# Designing a minibinder against a DUF3574 domain-containing protein

A single phenylalanine was the only aromatic residue in the site studied here. It sat in a loop of a DUF3574 domain-containing protein from Enterobacterales, on a surface that also included a proline-rich stretch, strands and a polar helix.

Target sequence: MSRVSSLPLILSLLLVGCQSPSPSSPSYPPSTRPVPVCAGGEVMMQTTLWFGLSKPQGGNVSALDWMNFVDKEVTPRFRSGLSVYDAQGQWLGENGQLAREKSKALVLIYQFDSDSNSRVEALRARYKKQFGQESVMRVDTPACISF

Starting 76-residue minibinder: QKKKNKEQLLGFAEIPYKDKDGKDDGIAAIGLKAYKDEKTVKPEVNIPKDASEEVKKEIEKLKKEKEEKYKDYFKQ

The two are predicted to dock like this:
């Protein structure tokens, strides 16, 4: 039974958890998050992608460039439809400077399946490459969808 | 007509990851789906082809854990 109950200082060091996620450390709940229970309609994914319209080398993504991106990249991957909203983002940069950027919010409604995530990620990757963007923000929400 | 769908999403998770330079390299997703005609629940996982072997192994481990946890979903 012999207890040496005098090592609280070592255990207190274990309370400092790692807060920064690493590229190889997945961060998701152990039991997957539940989705809504739908009285009508069905559960589908609602994904919003936020595309910045400022180019790093100067200038903007033109209305024609945007229309071509949607027509050639988005619609073929999401044939059931899409919605686009004009938006304006604002944030503080790493140096604390205020940044503003006009953007497009693209809303996609789709069935989650073995291919759907690849199609979403392809849109993010192709936009970044085509317009030199560093990131495309993605928000996923499971939702009850009725048509 | 919705009952003609043989599958239903029960839950999901996103797994963001970064490349070796610390830059955003994509998002893997895990969807937990029930397949009513087969009476099974399966995780569906998309693994980006550029994911490291360590990330791929972690995702496969989690996939197998979920498959085992929910193998009897329709028996209850």
């Amino acid at each position: 039974m012999s207890r040496v109950s005098s090592l609280p200082l070592i255990l207190s060091l274990l309370l400092v958890g790692c807060q920064s996620p690493s590229p190889s450390s997945p961060s998701y709940p152990p039991s997957t998050r539940p989705v809504p229970v739908c009285a009508g309609g069905e559960v589908m994914m609602q994904t919003t992608l936020w595309f910045g319209l400022s180019k790093p080398q100067g200038g903007n993504v033109s209305a024609l460039d945007w229309m071509n991106f949607v027509d050639k990249e988005v619609t073929p991957r999401f044939r059931s439809g899409l919605s686009v909203y004009d938006a304006q983002g604002q944030w503080l940069g790493e140096n604390g400077q205020l940044a503003r950027e006009k953007s497009k919010a693209l809303v996609l409604i789709y069935q989650f399946d073995s291919d759907s995530n690849s199609r979403v990620e392809a849109l993010r990757a192709r936009y970044k490459k085509q317009f030199g963007q560093e990131s495309v923000m993605r928000v996923d929400t499971p939702a009850c969808i009725s048509f | 007509q919705k009952k003609k769908n043989k599958e239903q999403l029960l839950g999901f998770a996103e797994i963001p990851y970064k490349d070796k330079d610390g830059k955003d390299d994509g998002i893997a997703a895990i969807g937990l789906k029930a397949y009513k005609d087969e009476k099974t629940v399966k995780p569906e996982v998309n693994i980006p082809k550029d994911a490291s072997e360590e990330v791929k192994k972690e995702i496969e481990k989690l996939k197998k854990e979920k498959e085992e946890k929910y193998k009897d979903y329709f028996k209850q």

All structures and outcomes below reflect a computed picture of the interface, and none came from a laboratory measurement. Each variant was built on, and compared with, the best design so far, called the reference. Replacements were always in the binder.

## K18->I and A28->Q

The predicted status of K18->I with A28->Q was diminished affinity relative to the starting design. The replacements removed a charge from the binder's first strand and enlarged a side chain on its second. Neither design docked convincingly, so no contacts could explain the difference.

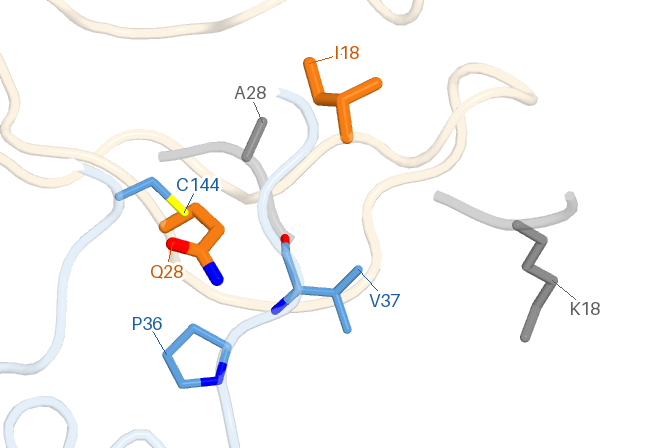
K18->I and A28->Q near target P36, V37 and C144, with the old binder laid onto the new pose, old side chains gray, new ones orange and target residues blue. Dashes in these pictures mark polar contacts in a single prediction; the text goes by what most predictions agree on, which may be fewer bonds.

## E14->M and N46->D

Once E14->M and N46->D were in the sequence, predicted affinity was higher, and this variant became the reference. A defined pose appeared, with first-strand M14 against target D140. On the third strand, D46 hydrogen-bonded to the target backbone from D115 through S118, and to the S118 side chain.

A target helix began there. Carboxylates suit the exposed backbone NH groups at a helix start, so D46 plausibly acted as a cap, although M14 may have shared the credit.

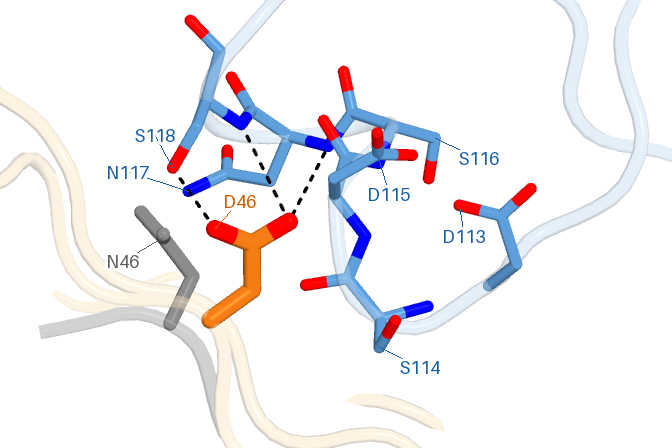
N46->D beside target residues D113 through S118.

## D24->Q

D24->Q was classed as affinity-reducing in the prediction. In a binder loop, D24 had grazed target K128, whereas glutamine found no lasting contact. Losing a negative charge near that lysine was a possible cause.

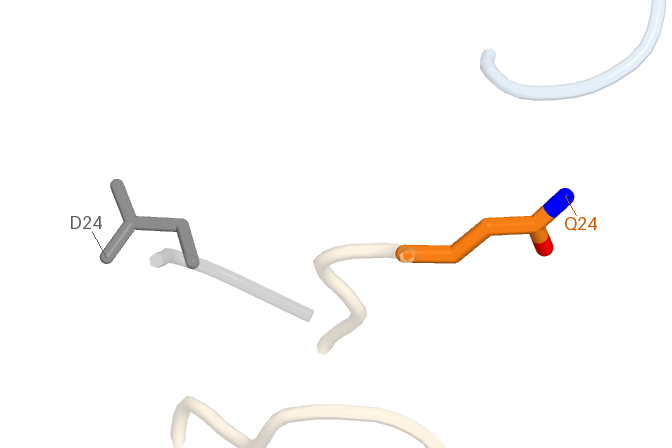
D24->Q, with the old binder laid onto the new pose and no target residue near enough to draw.

## I15->Y and A29->Y

Between the reference and the variant with I15->Y and A29->Y, the predicted better binder was the reference, by far. First-strand I15 had rested on target P26 and P30, and second-strand A29 on target F112 and N117. With the tyrosines, no reliable pose remained, suggesting that at least one ring was too bulky.

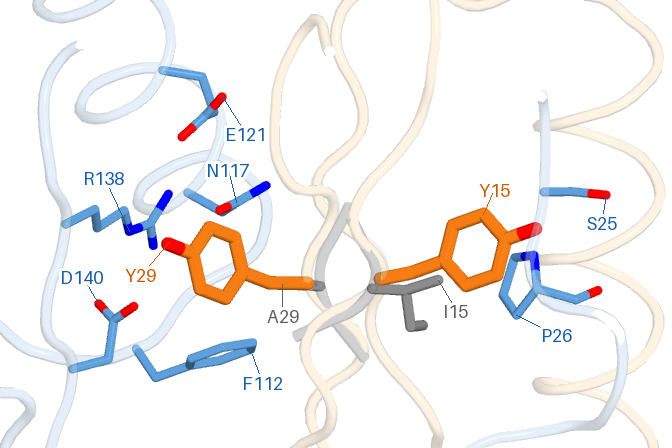
I15->Y and A29->Y, laid onto the earlier design's pose, with target residues including P26, F112 and N117.

## G11->W and L62->I

Swapped into the reference, G11->W and L62->I impaired modelled binding. First-strand G11 had lightly touched target R33, P34 and V35, while tryptophan lay against target T32. Helix position 62 met target P30 either way. Contacts shifted elsewhere, and binder D46 lost its hydrogen bond to the target D115 backbone. Accommodating the large ring may have disturbed the fit.

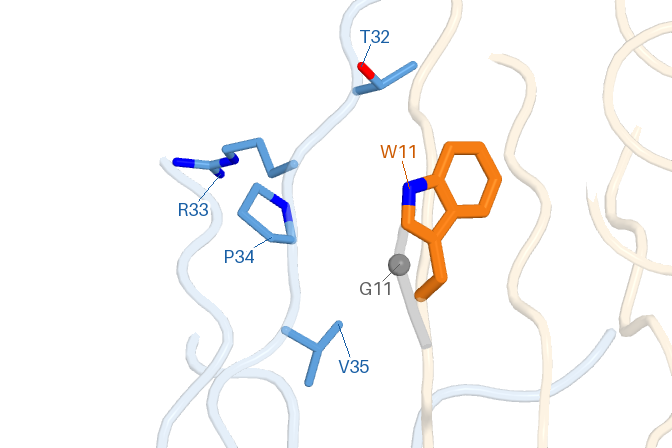
G11->W beside target T32, R33, P34 and V35.

## F12->Y

The predicted status of F12->Y was greatly diminished affinity. First-strand F12 had made a backbone-to-backbone hydrogen bond with target R33 and nestled against target R33, M45 and P142. The variant had no dependable pose, and the contacts did not reveal why one added hydroxyl cost so much in this sequence.

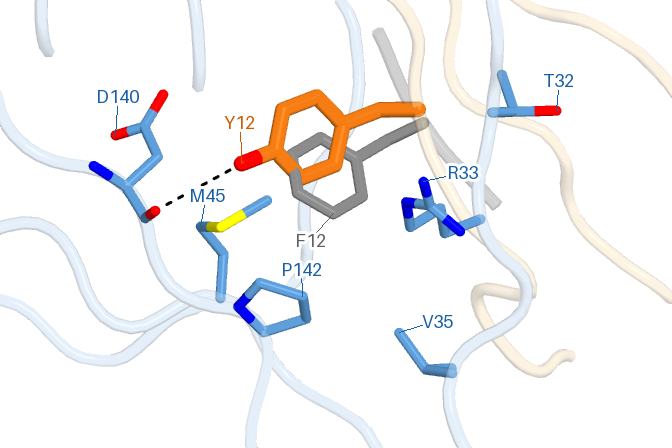
F12->Y with target residues including R33, M45 and P142.

## I27->W and A29->S

With I27->W and A29->S in the second strand, expected affinity was lower. Tryptophan kept the isoleucine's backbone hydrogen bonds to target N117 and E121, and its packing on E121. Serine still met target N117 but lost the alanine's contact with target F112. A methyl group probably suited that ring better than a hydroxyl, though the two replacements were not separated.

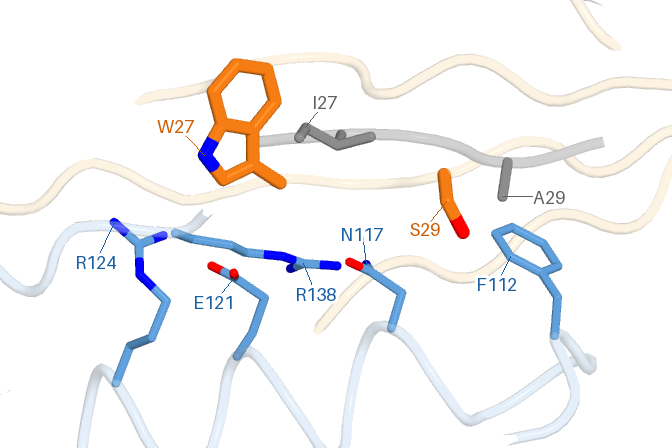
I27->W and A29->S with target residues including F112, N117 and E121.

## F12->Y, I27->T and E44->V

The combination of F12->Y, I27->T and E44->V was predicted to be affinity-enhancing and became the reference. The pose shifted, but Y12 and T27 preserved their predecessors' contacts. On the third strand, E44 had only skimmed target F112, D113 and S114, whereas valine packed against all three.

Valine offered the ring a nonpolar partner and removed a negative charge near target D113, which may have helped. Since F12->Y alone had fared badly, its effect evidently depended on the accompanying replacements.

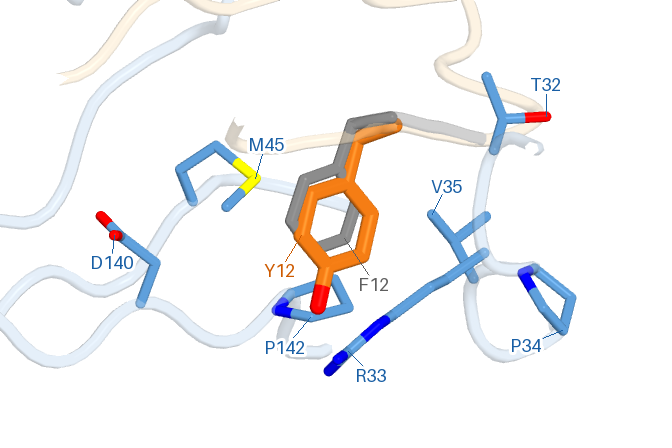
F12->Y among target residues including R33, M45 and P142.

## K66->L

Of the reference and the K66->L variant, the better binder in the model was the variant, which was carried forward. In the binder helix, lysine had brushed target S31 and T32, while leucine settled onto T32. Binder L62 gained contacts with both, and binder E65 hydrogen-bonded to target T32, although two contacts elsewhere disappeared. Leucine likely covered the threonine methyl better than a flexible, charged side chain had.

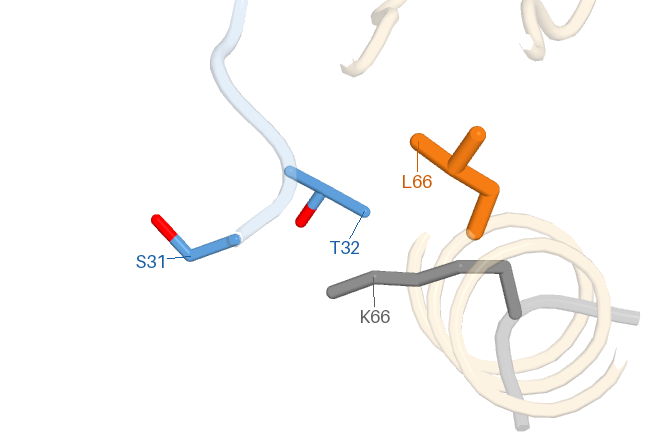
K66->L beside target S31 and T32.

## I30->V

Introducing I30->V left predicted binding essentially unaltered, so the reference stayed. Both side chains at this second-strand position only grazed target F112, which probably made one methyl group dispensable.

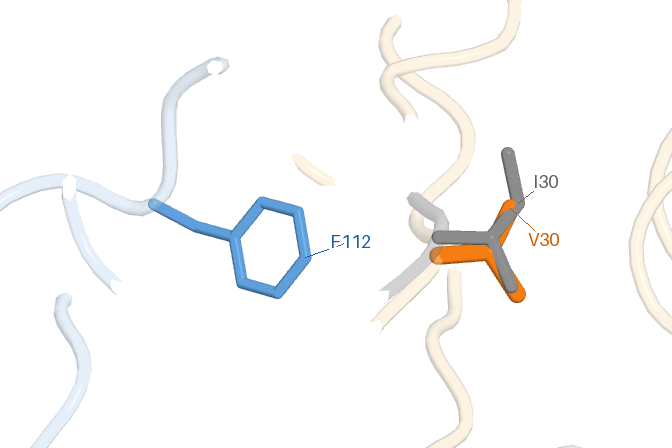
I30->V beside target F112.

## I30->V and K57->E

For I30->V with K57->E, the predicted status was retained affinity, and the reference again stayed. V30 remained marginal to target F112, and helix position 57 had no persistent target contact with either charge. Binder E65 lost its contacts with target T32 at no evident cost.

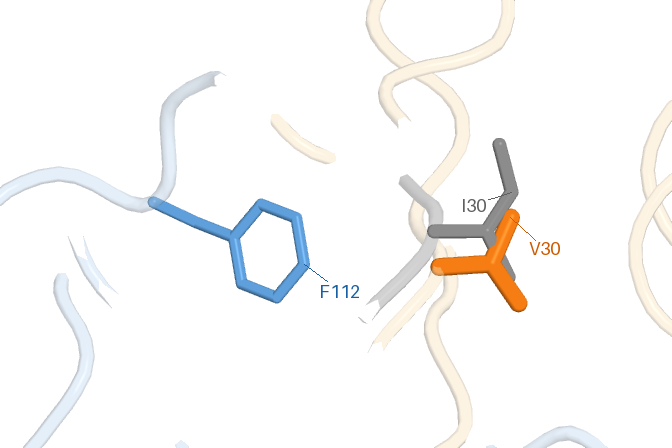
I30->V, from the variant also carrying K57->E, beside target F112.

## I15->V and D50->N

Once I15->V and D50->N were present, computed affinity was higher, and both entered the reference. Valine lay on target P30 as isoleucine had, and loop position 50 stayed out of steady contact. The contacts therefore left the gain unexplained.

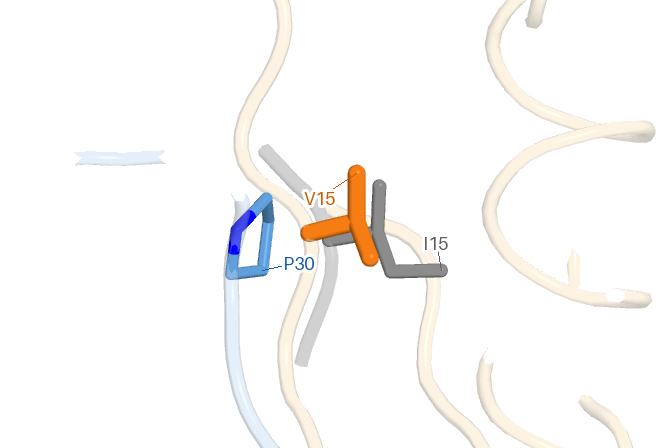
I15->V beside target P30.

## L9->Y, Y12->M and K23->D

Together, L9->Y, Y12->M and K23->D were classed as strongly affinity-reducing in the model. First-strand Y9 kept the leucine's packing on target V35 and F112 and added a hydrogen bond to the F112 backbone. M12 retained the backbone pairing but traded packing on target R33 for V35.

In the loop, D23 lost the lysine's salt bridge to target E134, and binder M14 and K33 also lost contacts. Charge reversal and removal of the ring at position 12 were both plausible causes.

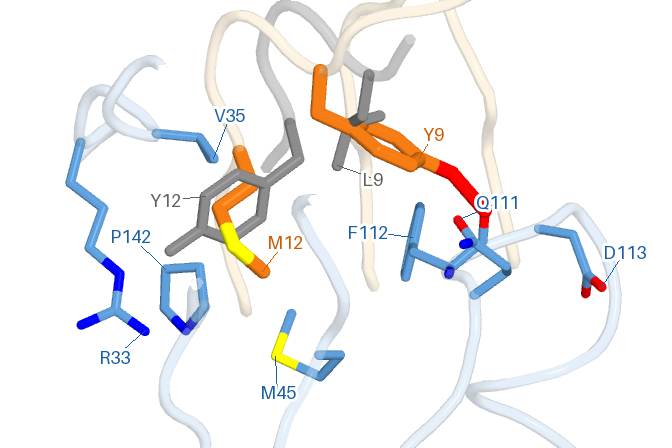
L9->Y and Y12->M with target residues including R33, V35, M45 and F112.

## E65->D

Between the reference and the E65->D variant, neither was predicted to bind appreciably better, so E65 stayed. Both acids made only glancing contact with target T32, suggesting that side-chain length mattered little at this helix position.

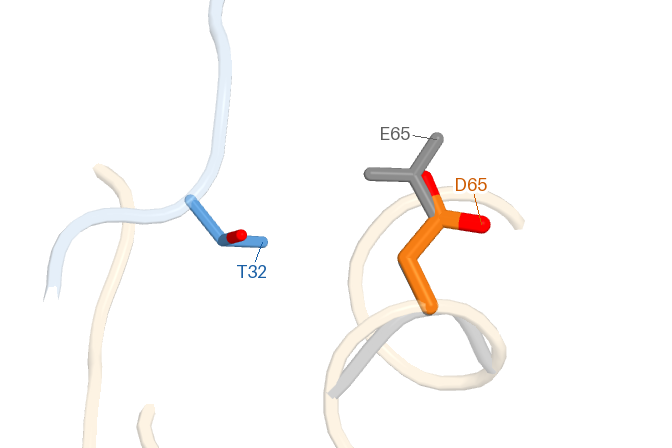
E65->D beside target T32.

## A28->H and D46->S

Placed in the reference, A28->H and D46->S weakened predicted binding. Position 28 remained at the fringe of target N117. Serine hydrogen-bonded to N117 but lost the aspartate's bonds to the backbone of the target helix start, consistent with an incomplete cap. Binder K23 also lost its salt bridge, and binder T27 its packing and a hydrogen bond with target E121.

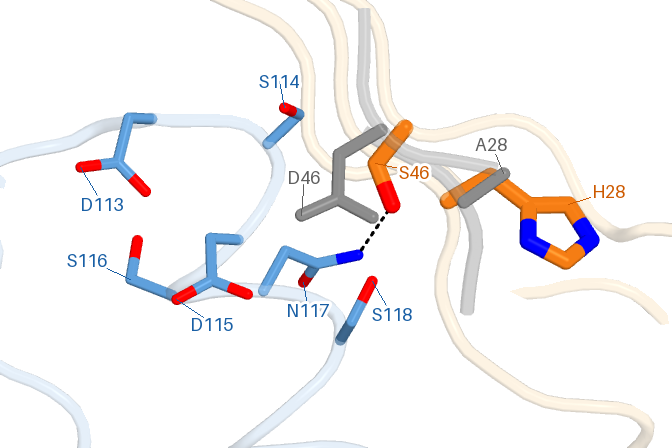
A28->H and D46->S with target residues D113 through S118.

## E58->G and L66->N

The predicted status of E58->G with L66->N was sharply diminished affinity. Glycine gave up the glutamate's packing on target P30, and asparagine scarcely reached target T32, where leucine had packed. The pose moved, separating binder V15 from target P30 and loosening binder T27 from target E121. The binder helix had apparently lost its support on this loop, and glycine may also have destabilized the helix itself.

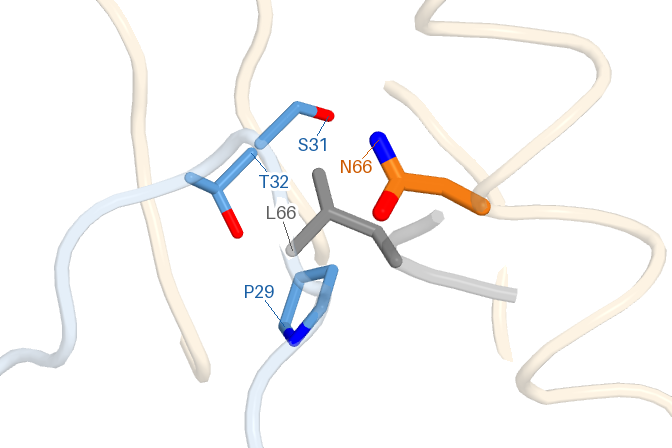
L66->N near target P29, S31 and T32.

## V44->S and D46->T

With V44->S and D46->T in place, expected affinity was lower. Both new residues hydrogen-bonded to the target S114 backbone, but the valine's packing on target F112 and the aspartate's network from target D115 through S118 were gone. Binder T27 exchanged a hydrogen bond to target E121 for one to R124. Small hydroxyl side chains seemed poor substitutes for a nonpolar contact and a charged cap.

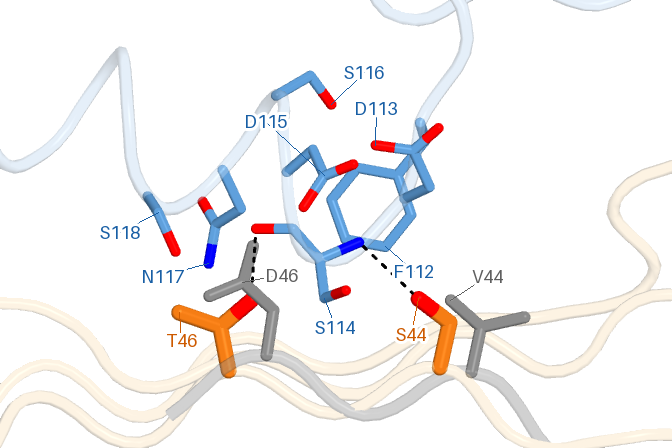
V44->S and D46->T with target residues F112 through S118.

## What the target wants from a binder

The best design carried F12->Y, E14->M, I15->V, I27->T, E44->V, N46->D, D50->N and K66->L. It had a confidently modelled interface and was predicted to bind far better than the start.

Final sequence: QKKKNKEQLLGYAMVPYKDKDGKDDGTAAIGLKAYKDEKTVKPVVDIPKNASEEVKKEIEKLKKELEEKYKDYFKQ

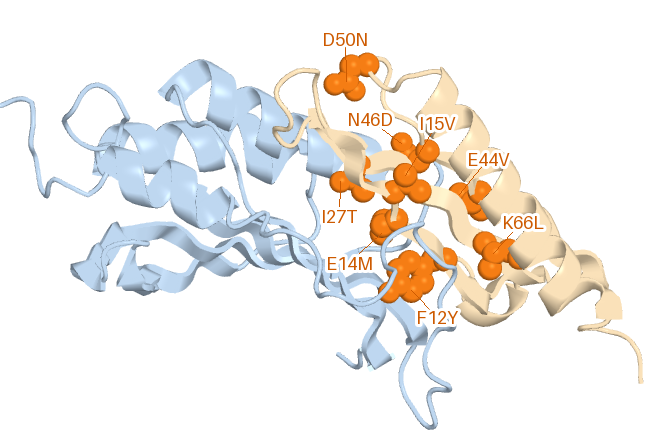
The final complex, with the target pale blue, the binder pale orange and side chains that differ from the start as orange spheres.

The predictions favored aspartate at binder position 46, facing the target helix start, and nonpolar residues around target F112: binder L9, A29 and V44. Binder L10 and Y12 paired their backbones with target V35 and R33. Position 12 appeared to suit an aromatic ring, with tyrosine favored only alongside T27 and V44.

Binder V15, E58 and L62 covered target P30, and leucine was preferred over lysine at position 66, against target T32. Complementary charges completed the modelled interface, with binder K23, D24 and K33 meeting target E134, R124 and D113, respectively.

The predictions disfavored variants with bulky rings at binder positions 11, 15, 27 or 29, hydroxyl side chains at 46, lost charge pairing at 23 or 24, or reduced packing at 58 and 66. Most of these changes came in combinations, so their individual costs remained uncertain.